# Design review: a minibinder for a stress-response A/B barrel protein

The target was a bacterial stress-response A/B barrel domain-containing protein.

Target sequence: MKRLYQKLFILGAVLCMSACEAKNDEEKIVEEIKEIEMEEVVQPDSLLRHVVMFKFKDSTSPEKIQEVVDAFAALPSKIEQIKGFEWGTNNSPEGLNDGLTHVFTLTFHSEEGRAIYLPHPDHKAFGAVLGDSIDKVVVVDYWTH

Starting binder: GDDDDDDDDDRKEELLRAMERMMDILFDYAENEGSFSDDDYDSLYEYEFEFYEAFEDGDLDEALQILIAFAI

A model of the two together, with the target as the first chain:
Amino acid sequence: MKRLYQKLFILGAVLCMSACEAKNDEEKIVEEIKEIEMEEVVQPDSLLRHVVMFKFKDSTSPEKIQEVVDAFAALPSKIEQIKGFEWGTNNSPEGLNDGLTHVFTLTFHSEEGRAIYLPHPDHKAFGAVLGDSIDKVVVVDYWTH
Amino acid sequence: GDDDDDDDDDRKEELLRAMERMMDILFDYAENEGSFSDDDYDSLYEYEFEFYEAFEDGDLDEALQILIAFAI
């Protein structure tokens, strides 16, 4: 008997045996089969990093800098596609940092997640907080290895 | 600076190309994924409108700031 027919036969037998709750049990069995099929798919553990590096204008007040940092750090609670978020200030001793002072690393699980993030209304609201406070920006995106 | 016309032309081209590429990528994802809400589309069109308004007015610093806010 071919494997496809075995799967269909087992599904049919379960439906017959579970007559009192057949509809709910059927959906549960379909979900278990999908989960098994997904578990058989081995994919590389790769994450999409969106790395944003700033230098603020000399005219940008410390209070404005803090407001920008706080608004950026609030985005993960508003935009579910942000799967990771961390930030810090540059402390490299070599001076090979082009004057960039703040580094923010966002993590997405897909390019679609990033595509939803960019036009998201809460991201646009963050852009309004940013205003014209930035002197220099570098954005680097990559898939992890 | 001394060569404002050449620098402005190069800068205009870079800004326009970057904005057009972002819009192309995002609209392509929207067509294929169907994941954008009406609010997401409104935000996307607002970025486009604000950028081109500043760009057509010749305020390339403002156009850049809009593109930065969009890209980060």
């Amino acid at each position: 008997m071919k494997r496809l027919y075995q799967k269909l036969f087992i599904l049919g037998a379960v439906l017959c045996m579970s007559a009192c709750e057949a509809k709910n049990d059927e959906e549960k069995i379909v979900e278990e089969i999908k989960e098994i099929e997904m578990e058989e798919v081995v994919q590389p553990d790769s994450l999409l990093r969106h790395v944003v590096m700033f230098k603020f204008k000399d005219s940008t007040s410390p209070e404005k800098i803090q407001e920008v940092v706080d608004a950026f750090a609030a985005l993960p609670s508003k935009i579910e596609q942000i799967k990771g978020f961390e930030w810090g200030t540059n402390n490299s001793p070599e001076g090979l940092n082009d004057g960039l002072t703040h580094v923010f690393t966002l993590t997405f699980h897909s390019e679609e997640g990033r595509a939803i993030y960019l036009p998201h209304p809460d991201h646009k609201a963050f852009g309004a907080v940013l205003g014209d406070s930035i002197d220099k920006v570098v954005v680097v995106d990559y898939w992890t290895h | 600076g001394d060569d404002d016309d050449d620098d402005d032309d190069d800068r205009k081209e870079e800004l326009l190309r970057a904005m057009e590429r972002m819009m192309d990528i995002l609209f392509d994802y929207a067509e294929n994924e169907g994941s954008f809400s009406d609010d997401d589309y409104d935000s996307l069109y607002e970025y486009e409108f604000e950028f081109y308004e500043a760009f057509e007015d010749g305020d390339l610093d403002e156009a850049l700031q809009i593109l930065i806010a969009f890209a980060i």

All structures and effects on binding described here were computed, not measured.

## Helix 3 and the C-terminus

Step 1 made the mutation A69L in binder helix 3, where alanine lay against target G127. The result was a predicted loss, and the starting design remained the reference, the best design so far. Leucine reached target L130 as well as G127, but binder I72 lost its contact with L130. The larger side chain may have crowded its neighbour.

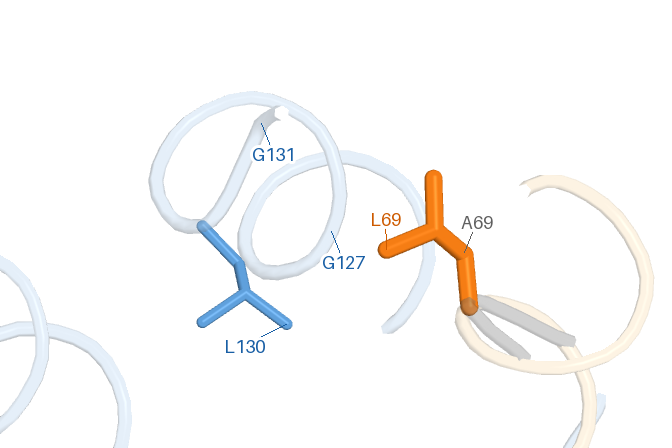
A69L near target G127, L130 and G131, with the old binder laid onto the new pose, the old side chain gray, the new one orange and target residues blue. These views use one predicted model apiece and draw its polar contacts as dashes; a bond that most other predictions lack is treated as absent in the text.

Step 2 changed the next position with F70L, replacing a ring that packed against target L118. This was predicted to improve binding and became the reference. Leucine kept the L118 contact, while binder S43 gained target P121 and binder Y47 gained target P119, although contacts with target K124, G127 and L130 dropped away elsewhere. A smaller hydrophobic group probably let helix 2 settle against the target's P119–P121 stretch.

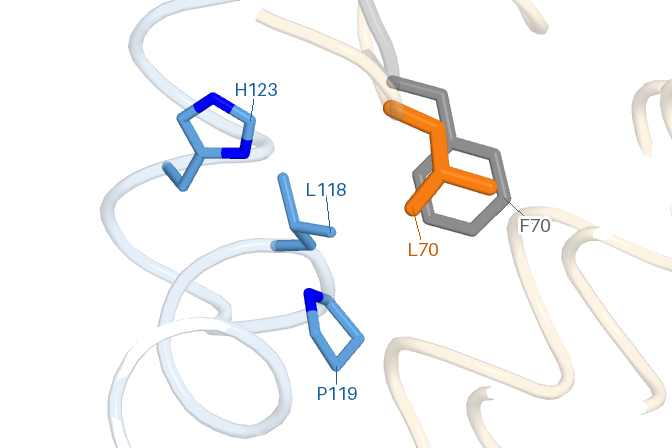
F70L beside target L118, P119 and H123.

Step 3 combined D40I and I72V. D40, in helix 2, had only grazed target I116 and P119–P121. The terminal I72 packed against target V52, F54 and F126, with backbone hydrogen bonds to target H50 and Y117. The pair was superior by the score, and both were carried forward. I40 packed on target P119 and H120, while V72 preserved the terminal contacts. Replacing a charge with a hydrophobic group beside proline plausibly helped, but neither mutation was tested alone.

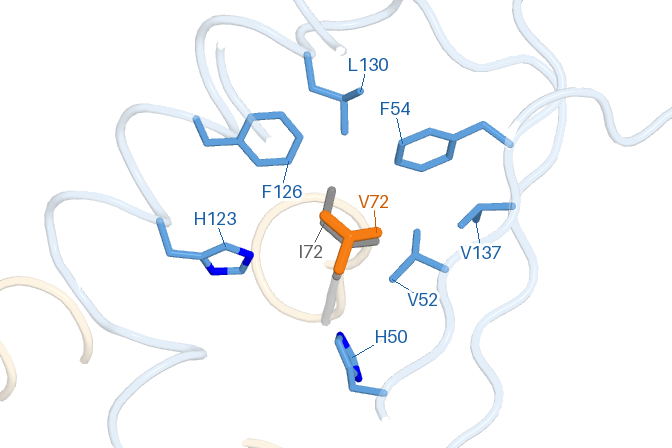
I72V among target H50, V52, F54, H123, F126, L130 and V137.

## Helix 2 and the terminal residues

In step 4, S43Y replaced a helix 2 serine that hydrogen-bonded to the backbone of target P119 and lay against P121. A large predicted loss followed, leaving the reference unchanged. Tyrosine touched both prolines but made no such hydrogen bond, and binder E33, I40 and Q65 each lost packing. The site appeared to need a short donor able to approach the target backbone closely.

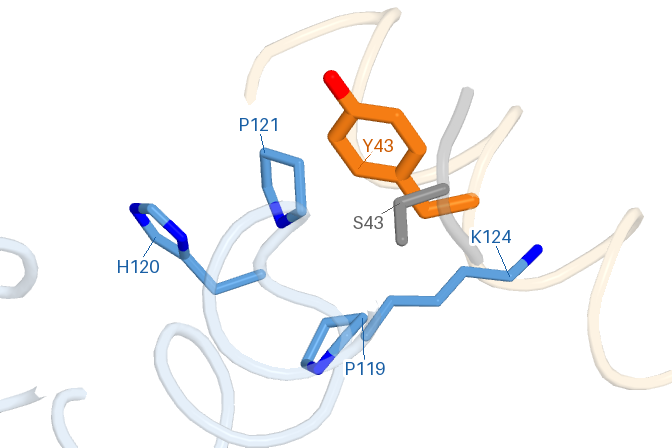
S43Y beside target P119, H120, P121 and K124.

Step 5 tested A71T at the end of helix 3, where the alanine's backbone hydrogen-bonded to target H50. Predicted binding was about the same, and alanine stayed. Threonine only brushed target H50, L118 and V139, without that hydrogen bond. The contacts did not explain why its loss cost so little.

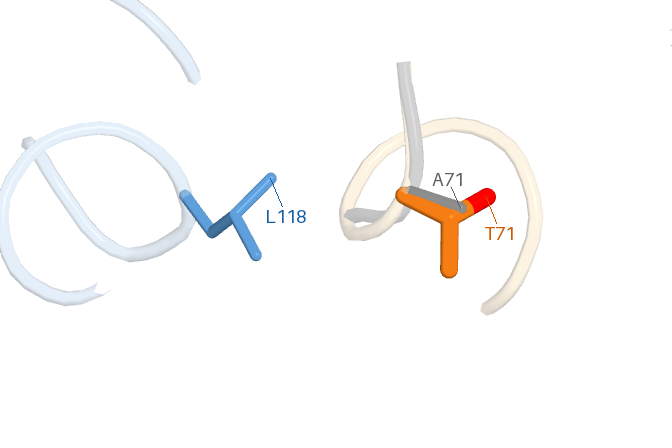
A71T next to target L118.

Step 6 introduced I40T, Y47A and V72Y together. I40 had covered target P119 and H120, Y47 had lain against target P119 and K124, and V72 had occupied the site lined by target V52, F54 and F126. The variant was far inferior by the score and was dropped. It could not be placed reliably on the target, so its contacts were unknown. Reduced hydrophobic surface on helix 2, an oversized terminal ring, or both could have been responsible.

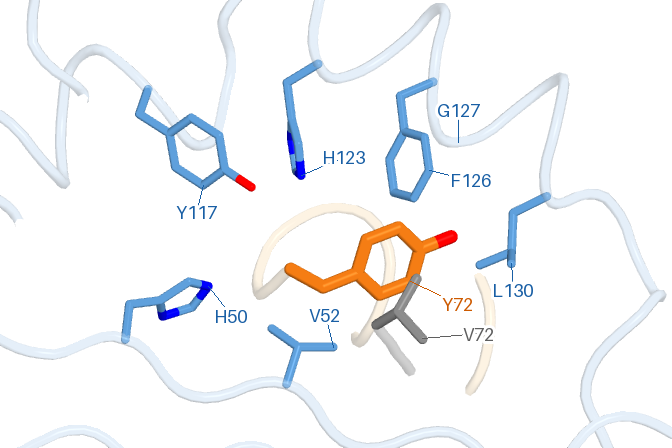
V72Y with target H50, V52, Y117, H123, F126, G127 and L130.

## Helix 2 and the preceding loop

Step 7 brought in S35V, Y41M and Y47F. In the reference, loop residue S35 hydrogen-bonded to target E112, Y41 had no lasting target contact, and Y47 packed on target P119 and K124. The combination gave a predicted gain and became the new reference. V35 packed against target E112 and I116, F47 kept the tyrosine's partners, and M41 stayed off the interface. Binder Y29 lost its hydrogen bond to target E111, but binder E33 also no longer sat close to the like-charged E112. Added hydrophobic packing and reduced repulsion were plausible causes, though the individual contributions were not separated.

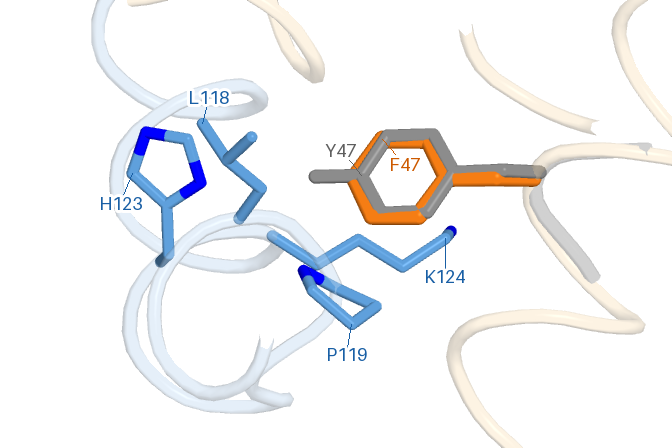
Y47F beside target L118, P119, H123 and K124.

Step 8, E50D, shortened the helix 2 glutamate that formed a salt bridge with target K124. The score hardly moved, and E50 was retained. Aspartate made the same bridge, presumably because the flexible lysine could reach either acid.

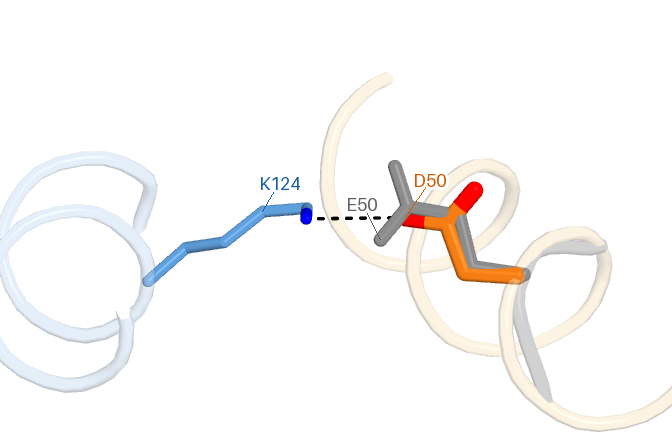
E50D and target K124.

Step 9 paired E46L with the reversion L70F. E46 had only skimmed target K124, and L70 packed on target L118. Together they were predicted to impair binding, and neither was kept. L46 packed against K124, and F70 touched target L118 and P119, so more contact did not mean a better fit. Step 2 made the phenylalanine a likely contributor, but removing an acid near the lysine could also have mattered.

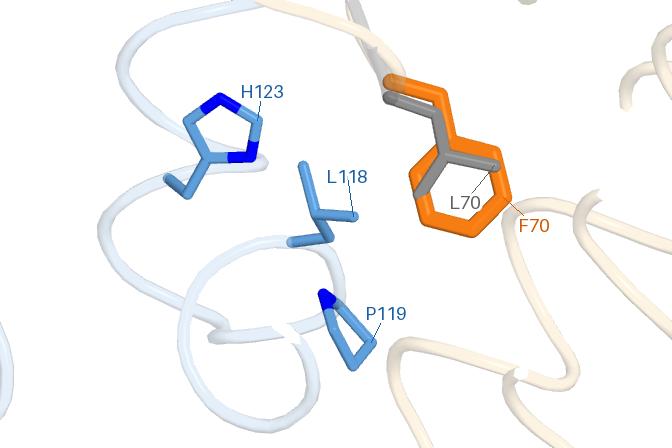
L70F beside target L118, P119 and H123.

Step 10 trimmed two isoleucines with I40V and I68V. The first rested on target P119 and H120, and the second, in helix 3, on target V137. Predicted binding was essentially unchanged, so the reference stood. Both valines kept the same partners, suggesting that a branched hydrophobic group sufficed without the extra carbon.

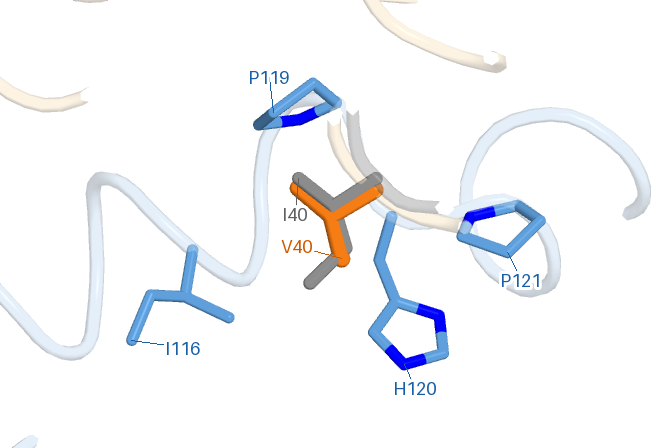
I40V near target I116, P119, H120 and P121.

Step 11 made D39Q at a helix 2 position with only glancing contact to target P121. There was no clear predicted gain or loss, and D39 remained. Glutamine was equally peripheral, which probably explained why removing the charge mattered little.

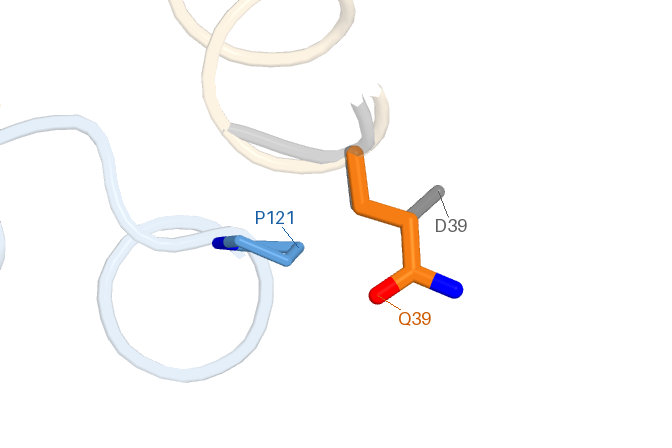
D39Q near target P121.

## The face over target A115–K124 and its margins

Step 12 combined L26M in helix 1 with F36N in the following loop. L26 had packed on target A115, L118 and P119, and F36 on target A115, I116 and P119. This was predicted to impair binding greatly and was discarded. M26 retained L118 and P119 but lost A115, while N36 made no persistent target contact. Binder F47 lost P119, and binder E33 again approached the negative charge of target E112. Removing the ring from a hydrophobic patch seemed the likeliest cause, although it was not isolated.

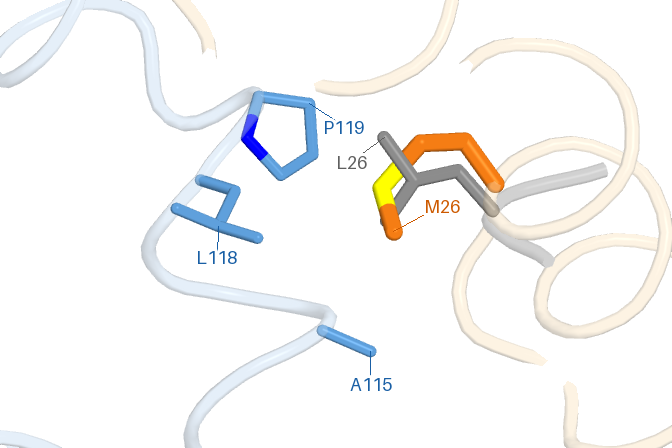
L26M beside target A115, L118 and P119.

Step 13 applied E50D, I68W and L70Q, at positions that contacted target K124, V137 and L118, respectively. The design was inferior by the score, and the reference held. D50 kept the salt bridge, W68 spread across target I134, D135 and V137, and Q70 hydrogen-bonded to the backbone of L118. However, binder L26 lost target P119, and binder F47 lost both P119 and K124. Since E50D alone had been neutral, the bulky tryptophan or polar glutamine more likely disturbed the central packing.

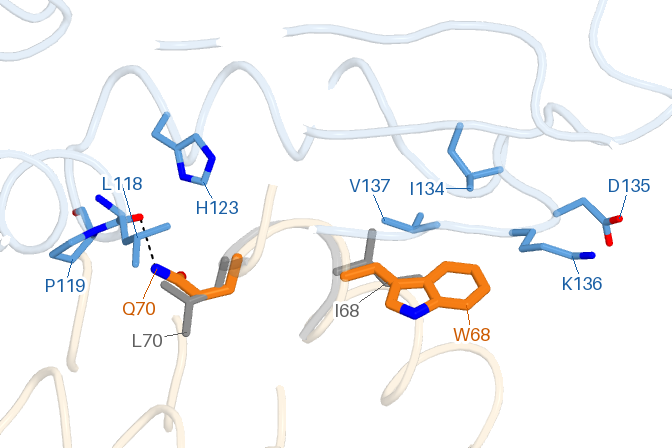
I68W and L70Q with target L118, P119, H123, I134, D135, K136 and V137.

In step 14, F47Y restored the hydroxyl to the ring lying against target P119 and K124. The two designs were about level by the score, and F47 stayed. Tyrosine kept both contacts, so the hydroxyl seemed unimportant. This suggested that the predicted gain in step 7 owed more to S35V or Y41M.

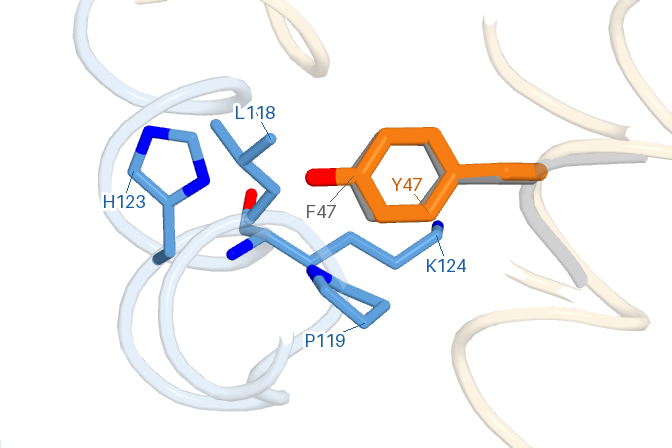
F47Y beside target L118, P119, H123 and K124.

Step 15 made Y29A and I40S. Y29, in helix 1, had packed against target E112 and A115, and I40 against target P119 and H120. The outcome was a predicted loss, and both original residues were retained. A29 scarcely reached A115, and S40 touched only P119. Binder L26 lost P119, while binder S43 lost its hydrogen bond and its P121 contact. Shrinking these side chains probably loosened the surrounding interface, though the blame could not be divided between them.

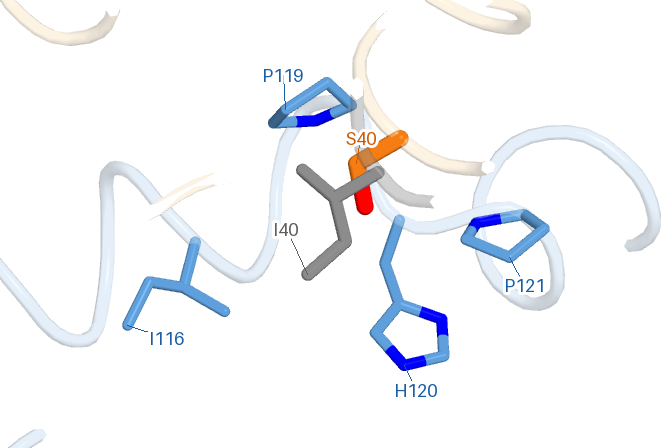
I40S near target I116, P119, H120 and P121.

Step 16 tested L70H alone, replacing the leucine packed on target L118. It was predicted to impair binding, so leucine stayed. Histidine made only faint contact with target L118 and H123, and binder F47 lost target P119. Taken with the phenylalanine and glutamine variants, this suggested a site suited to a medium-sized aliphatic group rather than a ring or polar side chain.

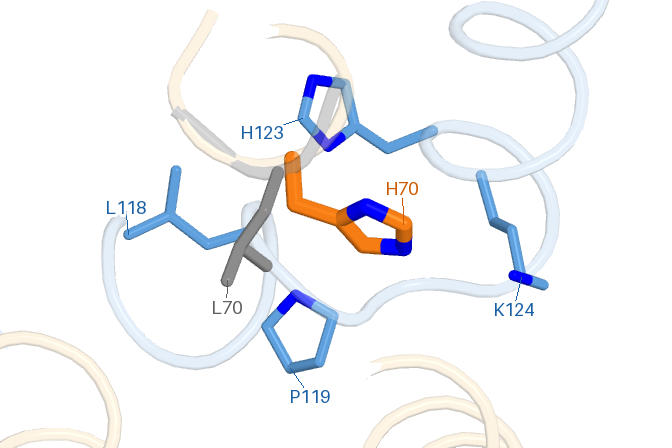
L70H beside target L118, P119, H123 and K124.

Step 17 combined M22P, F47L and E50P. M22, in helix 1, had grazed target L118, F47 had packed on target P119 and K124, and E50 had formed the salt bridge to K124. The variant was inferior by the score and was not adopted. Neither proline held a target contact, and L47 kept only K124. Binder E46 gained K124 and binder V72 gained target L130, apparently without compensating. The missing bridge, reduced packing and disruption of two helices by proline could each have contributed.

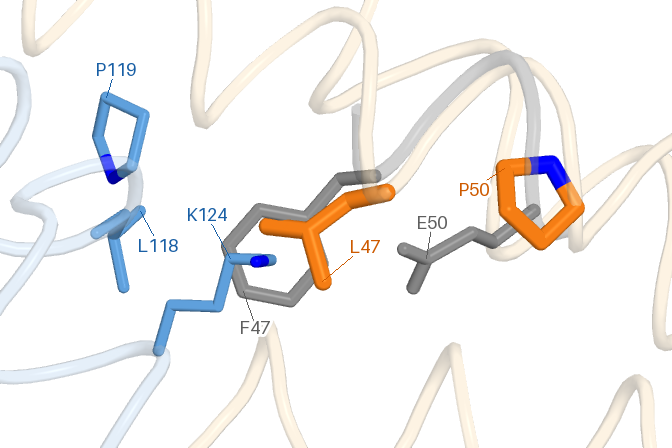
F47L and E50P near target L118, P119 and K124.

## The complete interface

The best design came from step 7 and carried S35V, D40I, Y41M, Y47F, F70L and I72V. It was far superior to the start by the score, and its interface was predicted with confidence.

Final binder: GDDDDDDDDDRKEELLRAMERMMDILFDYAENEGVFSDDIMDSLYEFEFEFYEAFEDGDLDEALQILIALAV

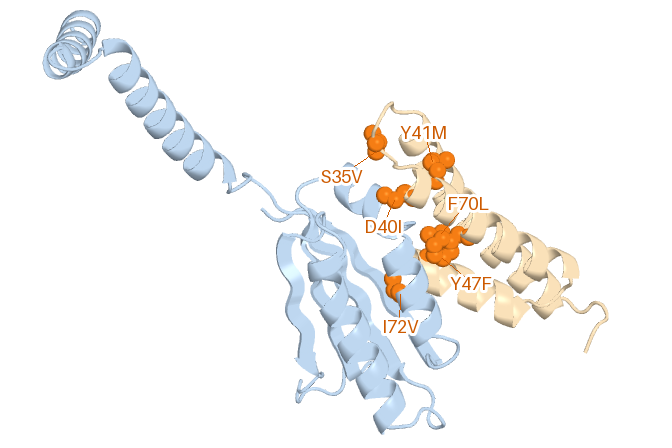
The whole final complex, with the target pale blue, the binder pale orange and side chains that differ from the start as orange spheres.

The predictions favored hydrophobic coverage of target A115, I116, L118 and P119, supplied by binder L26, Y29, V35, F36, I40, L44, F47 and L70. Leucine was the preferred residue tested at binder position 70. Position 47 accepted phenylalanine or tyrosine, and positions 40 and 68 accepted isoleucine or valine. The favored polar contacts were binder S43 with the target P119 backbone and either acid at binder position 50 with target K124. At the C-terminus, the best design placed a compact hydrophobic side chain against target V52, F54 and F126, with backbone hydrogen bonds to target H50 and Y117.

The predictions disfavored bulk at binder positions 43 and 69 and rings at 70. Less certainly, because the mutations came in groups, they argued against small or polar replacements at 29, 36 and 40, alanine or leucine at 47, large aromatics at 68 and 72, prolines within the helices, and an acid close to target E112.